# Reshaping a nanobody against a bacterial TIR domain

The target is a TIR domain-containing protein from Alphaproteobacteria.

Target sequence: MGAHVFLSYASADRALADEITRSLGEAGLTVTRPDTIAAPTDGPSLDALKTALTNADVMIAIVPPTGTPGSNNVSFEVGAADALDKPVVAVTNDVSDAIDFGRFQPVSAKDLPDLVRHVRALLKGQ

Starting nanobody, numbered sequentially rather than by an antibody scheme: EVQLVESGGGLVQAGGSLRLSCVASGIIIEYSFLAWYRQPPGNERDWVATISSRSTVYADSVKGRFTVSRDNAKNTLYLQMNSLEPEDTATYYCWDMYRNIWGQGTLVTVSS

Modelled complex:
Amino acid sequence: MGAHVFLSYASADRALADEITRSLGEAGLTVTRPDTIAAPTDGPSLDALKTALTNADVMIAIVPPTGTPGSNNVSFEVGAADALDKPVVAVTNDVSDAIDFGRFQPVSAKDLPDLVRHVRALLKGQ
Amino acid sequence: EVQLVESGGGLVQAGGSLRLSCVASGIIIEYSFLAWYRQPPGNERDWVATISSRSTVYADSVKGRFTVSRDNAKNTLYLQMNSLEPEDTATYYCWDMYRNIWGQGTLVTVSS
Repeated sequence: MGAHVFLSYASADRALADEITRSLGEAGLTVTRPDTIAAPTDGPSLDALKTALTNADVMIAIVPPTGTPGSNNVSFEVGAADALDKPVVAVTNDVSDAIDFGRFQPVSAKDLPDLVRHVRALLKGQ
Repeated sequence: EVQLVESGGGLVQAGGSLRLSCVASGIIIEYSFLAWYRQPPGNERDWVATISSRSTVYADSVKGRFTVSRDNAKNTLYLQMNSLEPEDTATYYCWDMYRNIWGQGTLVTVSS
């Protein structure tokens, strides 16, 4: 399948992002991890994000606590992926602290095999 | 031709409310991905909120205080701003993501 995953995360969650990238890579998935810190404010930054999201089959968002650095960027990227009709999987260490995205069910960061199963299920539904 | 025109800015005291409007022409906002940004004096533009047909998303600093909505019949996007703080002082812009088009902005000044 060669499916692509867009992994959105704040810099404080880099260690978890590395674990997720490794687990997905072992499952044969390609992971793109954005290098942006803030929502785009110009055409080239927006075009780069749109290209990355268009090429992705699914987004995984590691949800940071509200008010922490990078939280706005993760929220913006989730909204953009949703607007482009891309499936989104929210990952959290504590479900009670997760940002409410309405229809997105959080997956525990402590169960990476379950995360891989969710991603595979979303890819099959495409 | 596509145009976005913001209005509703002005001077308001801290704790007050203000509603901004963005009137669109040449696009149908119901099917658009639109955002509000703001530029505080002497600073870069900051993202405020995004609305699409599927969801609305807010920056942390405005959650619970600002609400984005739209009126499809008037082809108009709104930003309702409550519990305003001096830090909300900025020129507010609406933006169409798909066409990368900005309005000219409307100035909001929040005094203490």

All structures and outcomes described here are computed predictions, not measurements, and real binding may differ.

## Step 1: Phe33 to Gly and Arg54 to Phe

The nanobody's Phe33, in CDR1, rests against Gly79, Ala80 and Ala83 on a target helix. Its Arg54, in CDR2, forms salt bridges with the target's Asp82 and Asp85.

With both replaced, predicted binding is far weaker, and the starting design remains the baseline. The variant cannot be placed on the target with confidence. Losing either the aromatic cover or the charge pairing could be responsible.

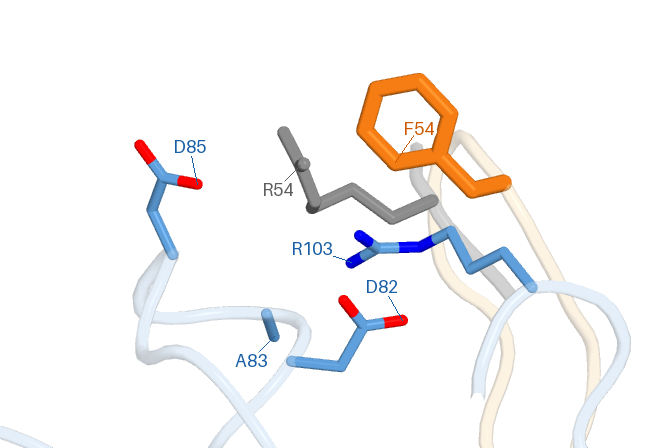
Arg54 to Phe, overlaid on the earlier pose, with the old side chain gray, the new one orange, and target residues Asp82, Ala83, Asp85 and Arg103 blue. Each close-up shows one of several predicted models, with close polar atoms joined by dashes; the text counts only contacts that most of the models share.

## Step 2: Ile29 to Val and Val57 to Asn

Ile29 in CDR1 has no steady contact with the target, while Val57 in CDR2 leans on the target's Ser75.

The pair ranks worse and is dropped. No reliable pose emerges. A polar amide may suit position 57 less well than a hydrophobic group, though an indirect effect of Val29 is also possible.

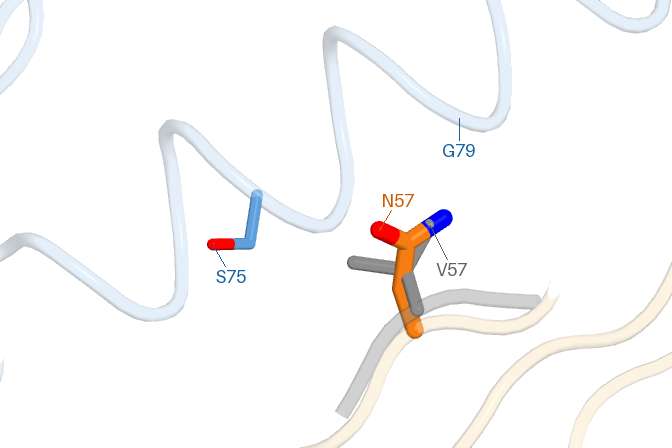
Val57 to Asn, beside target residues Ser75 and Gly79.

## Step 3: Tyr98 to Trp

In CDR3, Tyr98 only grazes the target's Lys50, Ala83 and Leu84.

This change is predicted to be beneficial, and Trp98 joins the baseline. It lies against Lys50 and Leu84 and makes a backbone hydrogen bond to Lys50. The larger ring probably reaches the leucine and the lysine's hydrocarbon stem more fully. Elsewhere, the binder's Met97 gains contact with target Phe76, while its Tyr37 loses a hydrogen bond to the backbone of target Pro40.

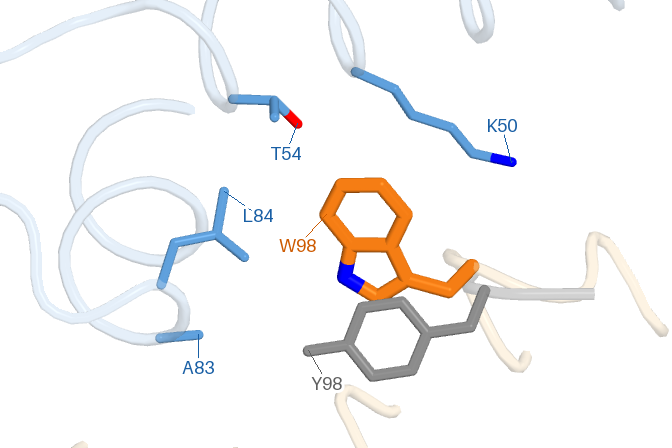
Tyr98 to Trp, with target residues Lys50, Thr54, Ala83 and Leu84.

## Step 4: Ser53 to His and Met97 to Phe

Ser53 in CDR2 has no consistent partner. Met97 in CDR3 sits among the target's Leu46, Lys50 and Phe76.

Predicted binding is stronger, so both changes are carried forward. His53 meets target Ala83. Phe97 keeps the methionine's partners, adds target Leu49 and Leu53, and forms a backbone hydrogen bond to Lys50. The binder's Thr50 also comes against Phe76. A rigid, nonpolar ring plausibly fills this leucine-rich pocket better, but the gain cannot be assigned to either change alone.

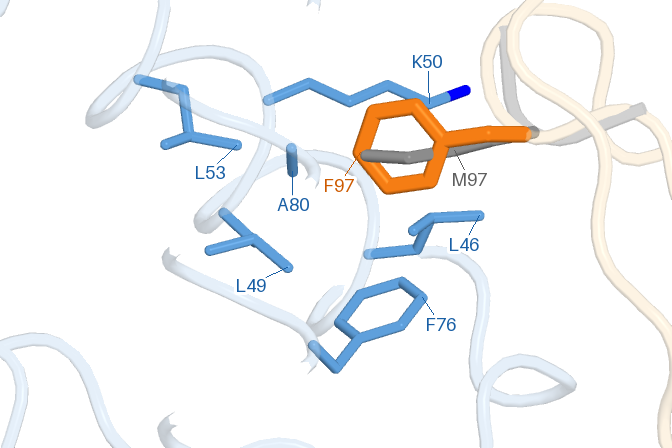
Met97 to Phe, among target residues Leu46, Leu49, Lys50, Leu53 and Phe76.

## Step 5: Arg54 to Ala and Phe97 to Tyr

The binder's Arg54 pairs with target Asp82 and Asp85 and hydrogen bonds to the Asp82 backbone. Its Phe97 occupies the leucine-rich pocket.

The variant is far inferior by the score and is set aside. Ala54 still touches Asp82 but offers no polar interactions. Tyr97 loses Leu49 and Leu53, and the binder's Trp102 parts from target Thr41. Both changes could contribute.

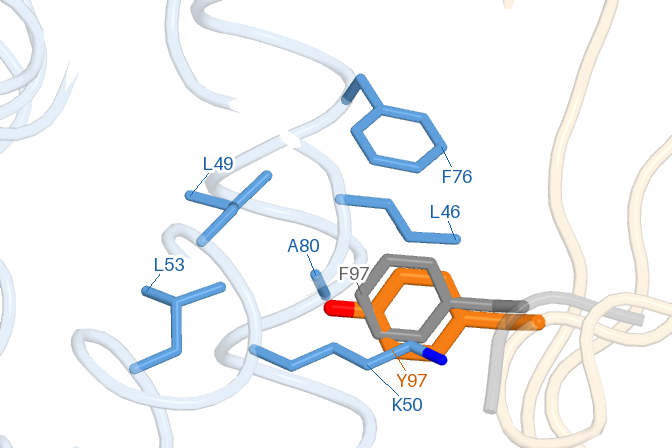
Phe97 to Tyr, with target residues Leu46, Leu49, Leu53 and Phe76.

## Step 6: Ser55 to Lys

Ser55 in CDR2 forms a hydrogen bond with the target's Asp82.

Lysine ranks far worse, so serine stays. The new residue bonds to the backbone of target Asp100 instead, and the neighboring Arg54 loses its hydrogen bond to the Asp82 backbone. Although a positive charge near an aspartate looks attractive, lysine is probably too long to do serine's job.

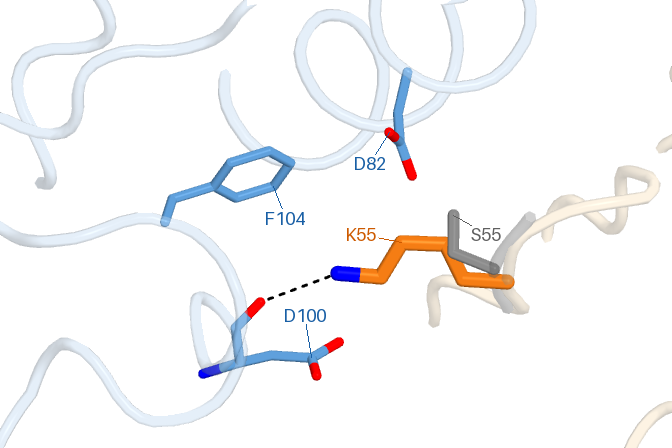
Ser55 to Lys, near target residues Asp82, Asp100 and Phe104.

## Step 7: Thr50 to Arg

The binder's Thr50, in CDR2, sits against the ring of target Phe76.

The change is predicted to be strongly deleterious and is discarded. There is no dependable pose to inspect, but a long, charged side chain probably fits poorly against this hydrophobic surface.

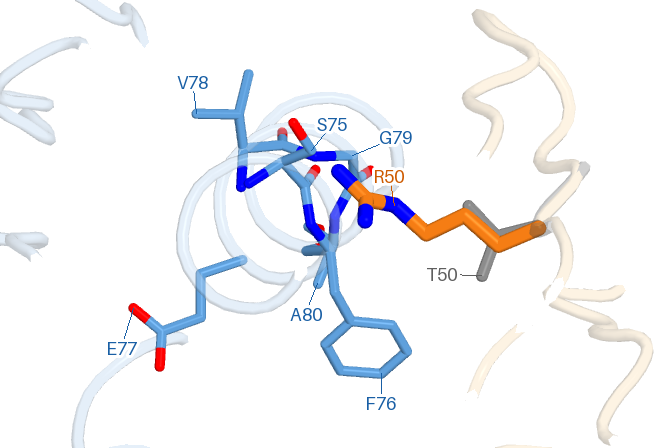
Thr50 to Arg, overlaid on the earlier pose, alongside target residues Ser75 through Ala80.

## Step 8: Phe33 to Lys

Phe33 in CDR1 covers the target's Gly79, Ala80 and Ala83.

Predicted binding becomes much weaker, and Phe33 is retained. The variant's placement is uncertain. Those small target residues form a flat, nonpolar helix face, which likely suits a ring better than a flexible, charged chain.

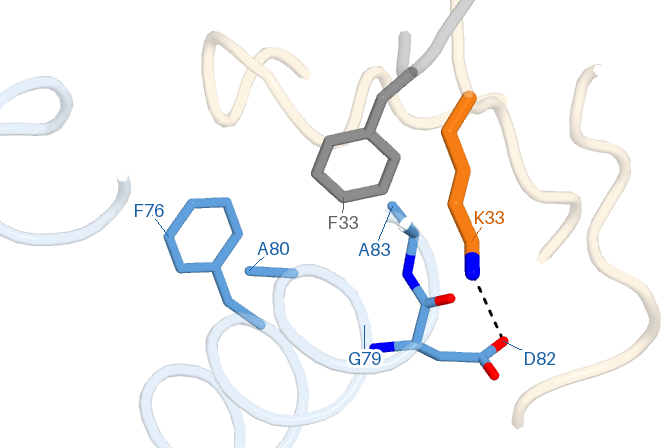
Phe33 to Lys, facing target residues Phe76, Gly79, Ala80 and Ala83.

## Step 9: Arg54 to Glu

The binder's Arg54 bridges to target Asp82 and Asp85, though it also lies near the target's positively charged Arg103.

Reversing the charge ranks far worse, leaving the baseline unchanged. No convincing complex is predicted. Repulsion from the aspartates would plausibly outweigh any attraction to Arg103.

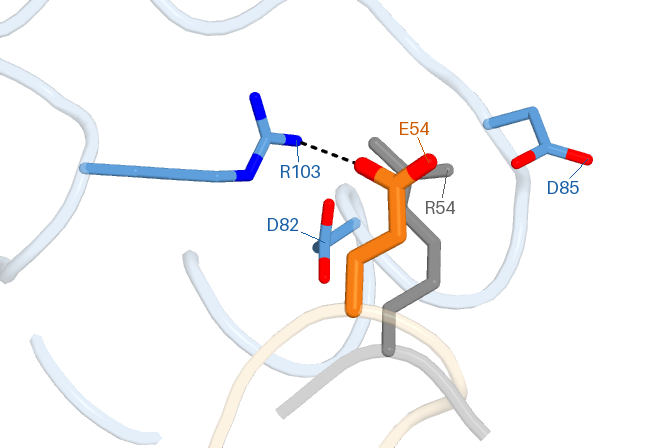
Arg54 to Glu, with target residues Asp82, Asp85 and Arg103.

## Step 10: Trp98 to Gln

Trp98 in CDR3 lies across target Lys50 and Leu84, with a backbone hydrogen bond to the lysine.

By the score, glutamine is far inferior, and it is not kept. The backbone bond survives, but packing against both residues disappears, and the binder's Phe97 loses target Leu46. A new salt bridge from binder Lys63 to target Asp100 does not compensate, which suggests that tryptophan's broad nonpolar surface matters.

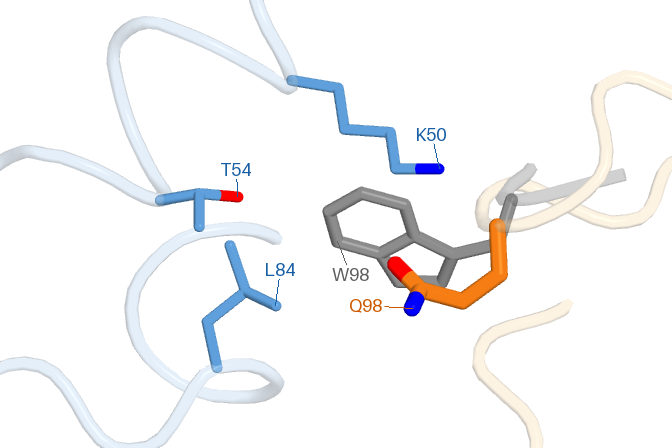
Trp98 to Gln, beside target residues Lys50, Thr54 and Leu84.

## Step 11: Ser55 to Arg and Ala59 to Pro

Both positions are in CDR2, where Ser55 hydrogen bonds to target Asp82 and Ala59 just brushes target Asn72.

Together the changes make predicted binding far weaker, and neither is adopted. Arg55 forms a salt bridge with Asp82 and touches target Phe104, while Pro59 settles against Asn72. However, Arg55 also approaches the like charge of target Arg103, and the binder's Arg54 loses its bond to the Asp82 backbone. As in step 6, a long cation at 55 may disturb its neighbor, though proline could share the blame.

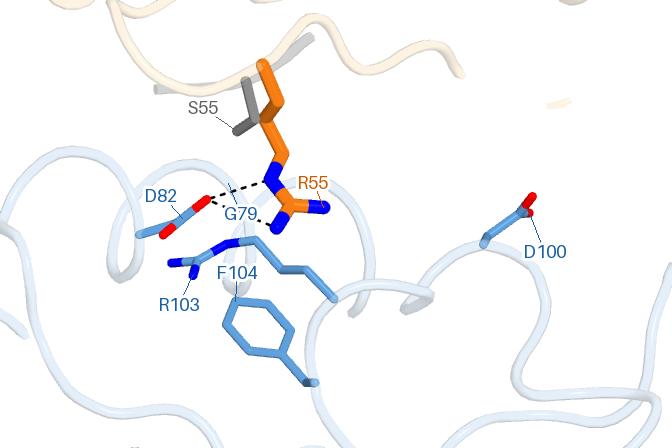
Ser55 to Arg, near target residues Asp82, Arg103 and Phe104.

## Step 12: Val57 to Ser and Trp98 to Asp

The binder's Val57 contacts target Ser75, and its Trp98 covers target Lys50 and Leu84.

This combination ranks worse, so the baseline holds. Ser57 hardly reaches Ser75, and Asp98 keeps only the backbone hydrogen bond. The binder's Phe97 trades target Leu46 for Ala80 and Leu84. Lost nonpolar contact is a likely cost, but the contacts do not clearly explain why the drop is smaller than with Gln98 alone.

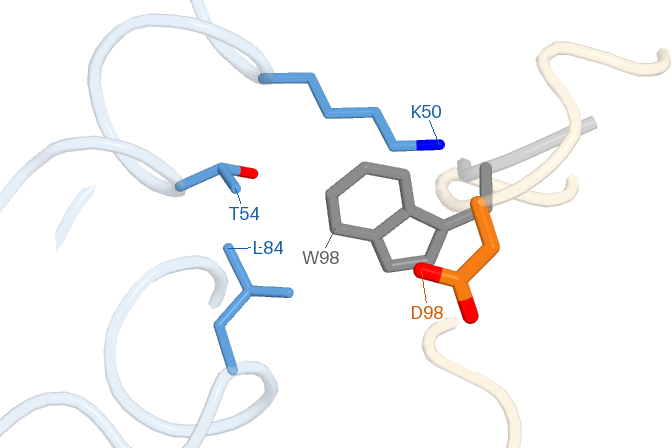
Trp98 to Asp, with target residues Lys50, Thr54 and Leu84.

## Step 13: Arg99 to Asn

Arg99 in CDR3 makes only glancing contact with target Lys50.

The change is predicted to be about neutral, and the baseline keeps arginine. Asn99 has no steady partner, consistent with a position that contributes little to the interface.

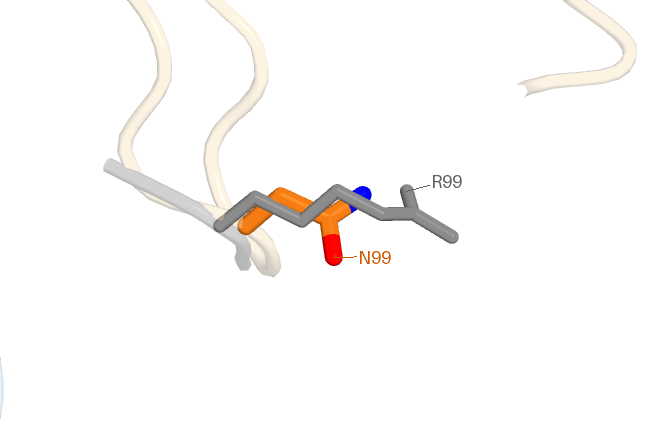
Arg99 to Asn, with no target residue close enough to be drawn.

## Step 14: Phe97 to Tyr

Phe97 in CDR3 nestles among target Leu46, Leu49, Lys50, Leu53 and Phe76. This time it changes alone.

Predicted binding is weaker, and phenylalanine stays. Tyr97 again loses Leu49 and Leu53, probably because its hydroxyl is unwelcome among the leucines. The drop is milder than in step 5, implying that Arg54 to Ala carries its own cost there.

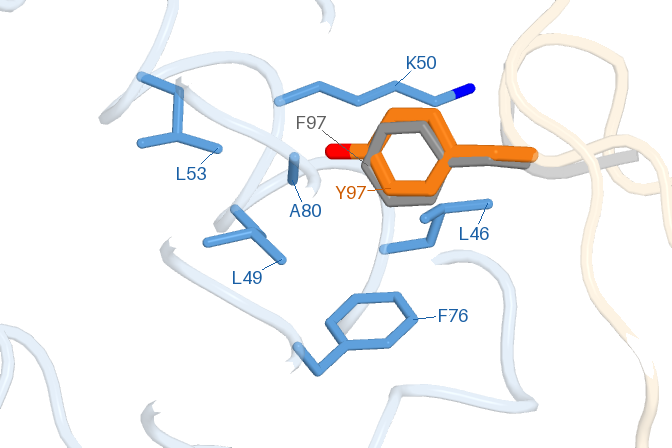
Phe97 to Tyr, among target residues Leu46, Leu49, Lys50, Leu53 and Phe76.

## Step 15: Val57 to Trp

In CDR2, Val57 reaches only the target's Ser75.

Tryptophan is superior by the score and enters the baseline. It spans Ser75, Val78 and Gly79 on the target helix and Phe101, Gly102 and Phe104 in a nearby target loop. Filling this largely hydrophobic space apparently outweighs the loss of contacts between the framework's Asp60 and target Thr66 and Gly67.

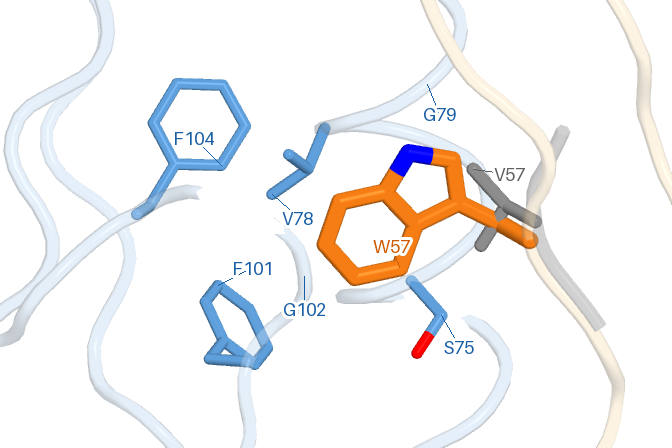
Val57 to Trp, with target residues Ser75, Val78, Gly79, Phe101, Gly102 and Phe104.

## Step 16: Trp57 to Tyr and Trp98 to Met

The binder's Trp57 links that helix and loop, while its Trp98 rests on target Lys50 and Leu84.

The pair is predicted to be deleterious, so both tryptophans remain. Met98 preserves the old partners, whereas Tyr57 holds target Val78, Gly79 and Phe101 but loses Ser75, Gly102 and Phe104. The smaller ring is a plausible cause, although binder residues His53, Arg54 and Phe97 also lose interactions and neither change is isolated.

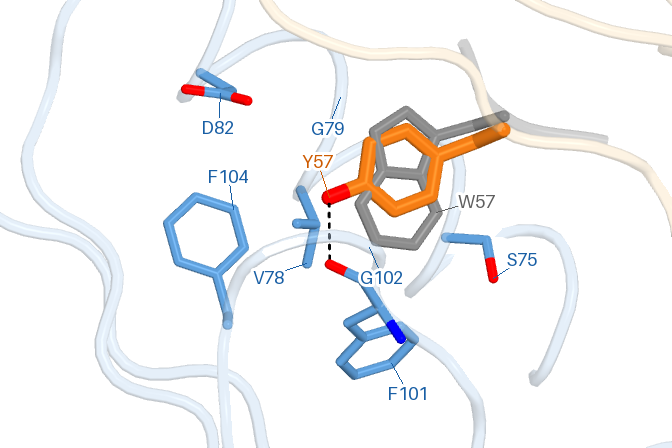
Trp57 to Tyr, near target residues Ser75, Val78, Phe101 and Phe104.

## Step 17: Phe97 to His

The binder's Phe97 fills the pocket lined by target Leu46, Leu49, Leu53 and Phe76.

Histidine ranks far worse and is dropped. No pose can be assigned with confidence. As with tyrosine, the likely lesson is that a ring here also needs to be nonpolar.

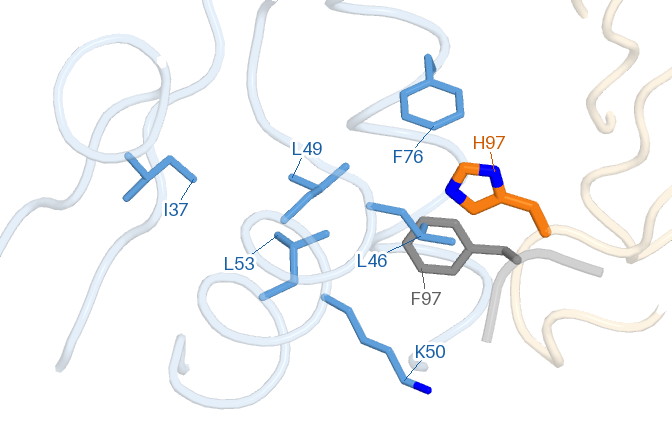
Phe97 to His, with target residues Ile37, Leu46, Leu49, Leu53 and Phe76.

## Step 18: Arg54 to Phe

Arg54 in CDR2 holds its salt bridges to target Asp82 and Asp85, along with the bond to the Asp82 backbone.

With phenylalanine, predicted binding is much weaker, and the baseline stands. Phe54 merely skims target Asp82 and Arg103, and the binder's His53 loses target Ala83. Bulk apparently cannot replace a positive charge at this acidic patch.

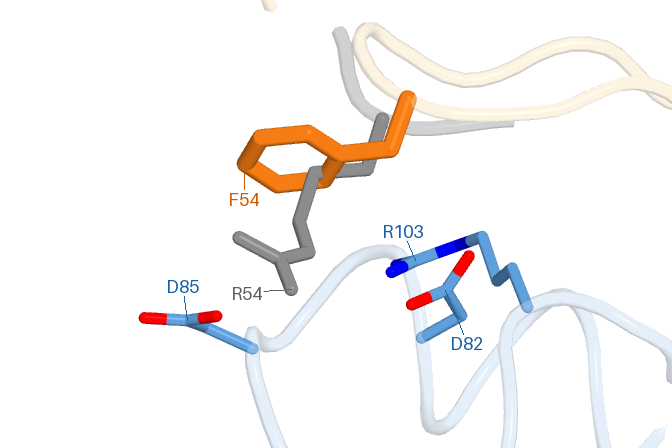
Arg54 to Phe, beside target residues Asp82, Asp85 and Arg103.

## What this target wants from a binder

The best design is the baseline from step 15, carrying Ser53 to His, Val57 to Trp, Met97 to Phe and Tyr98 to Trp. It ranks far better than the start, and its interface is predicted with confidence.

Final sequence: EVQLVESGGGLVQAGGSLRLSCVASGIIIEYSFLAWYRQPPGNERDWVATISHRSTWYADSVKGRFTVSRDNAKNTLYLQMNSLEPEDTATYYCWDFWRNIWGQGTLVTVSS

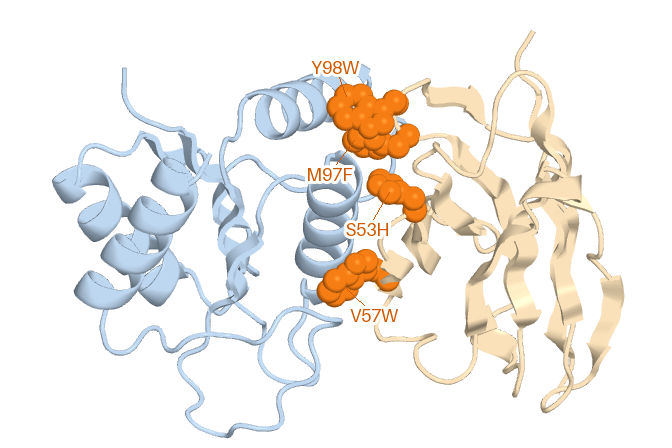
The whole final complex, with the target pale blue, the binder pale orange, and side chains that differ from the start as orange spheres.

The predictions favor large hydrophobic rings along the target's helices. The binder's Phe33 covers the flat face around Gly79 and Ala83, its Trp57 spans Val78 and the Phe101 loop, its Phe97 fills the leucine-rich pocket, and its Trp98 lies over Lys50 and Leu84. At the target's Asp82 and Asp85, they favor arginine at binder position 54, with a small hydrogen-bonding serine at 55. The binder's His53 adds a contact of uncertain individual value, and position 99 appears to matter little.

The predictions argue against lysine at 33, arginine at 50, long cations at 55 and removing the positive charge at 54. They also disfavor polar rings at 97 and smaller polar side chains at 98. The same probably holds for smaller side chains at 57, although those appear only alongside other changes.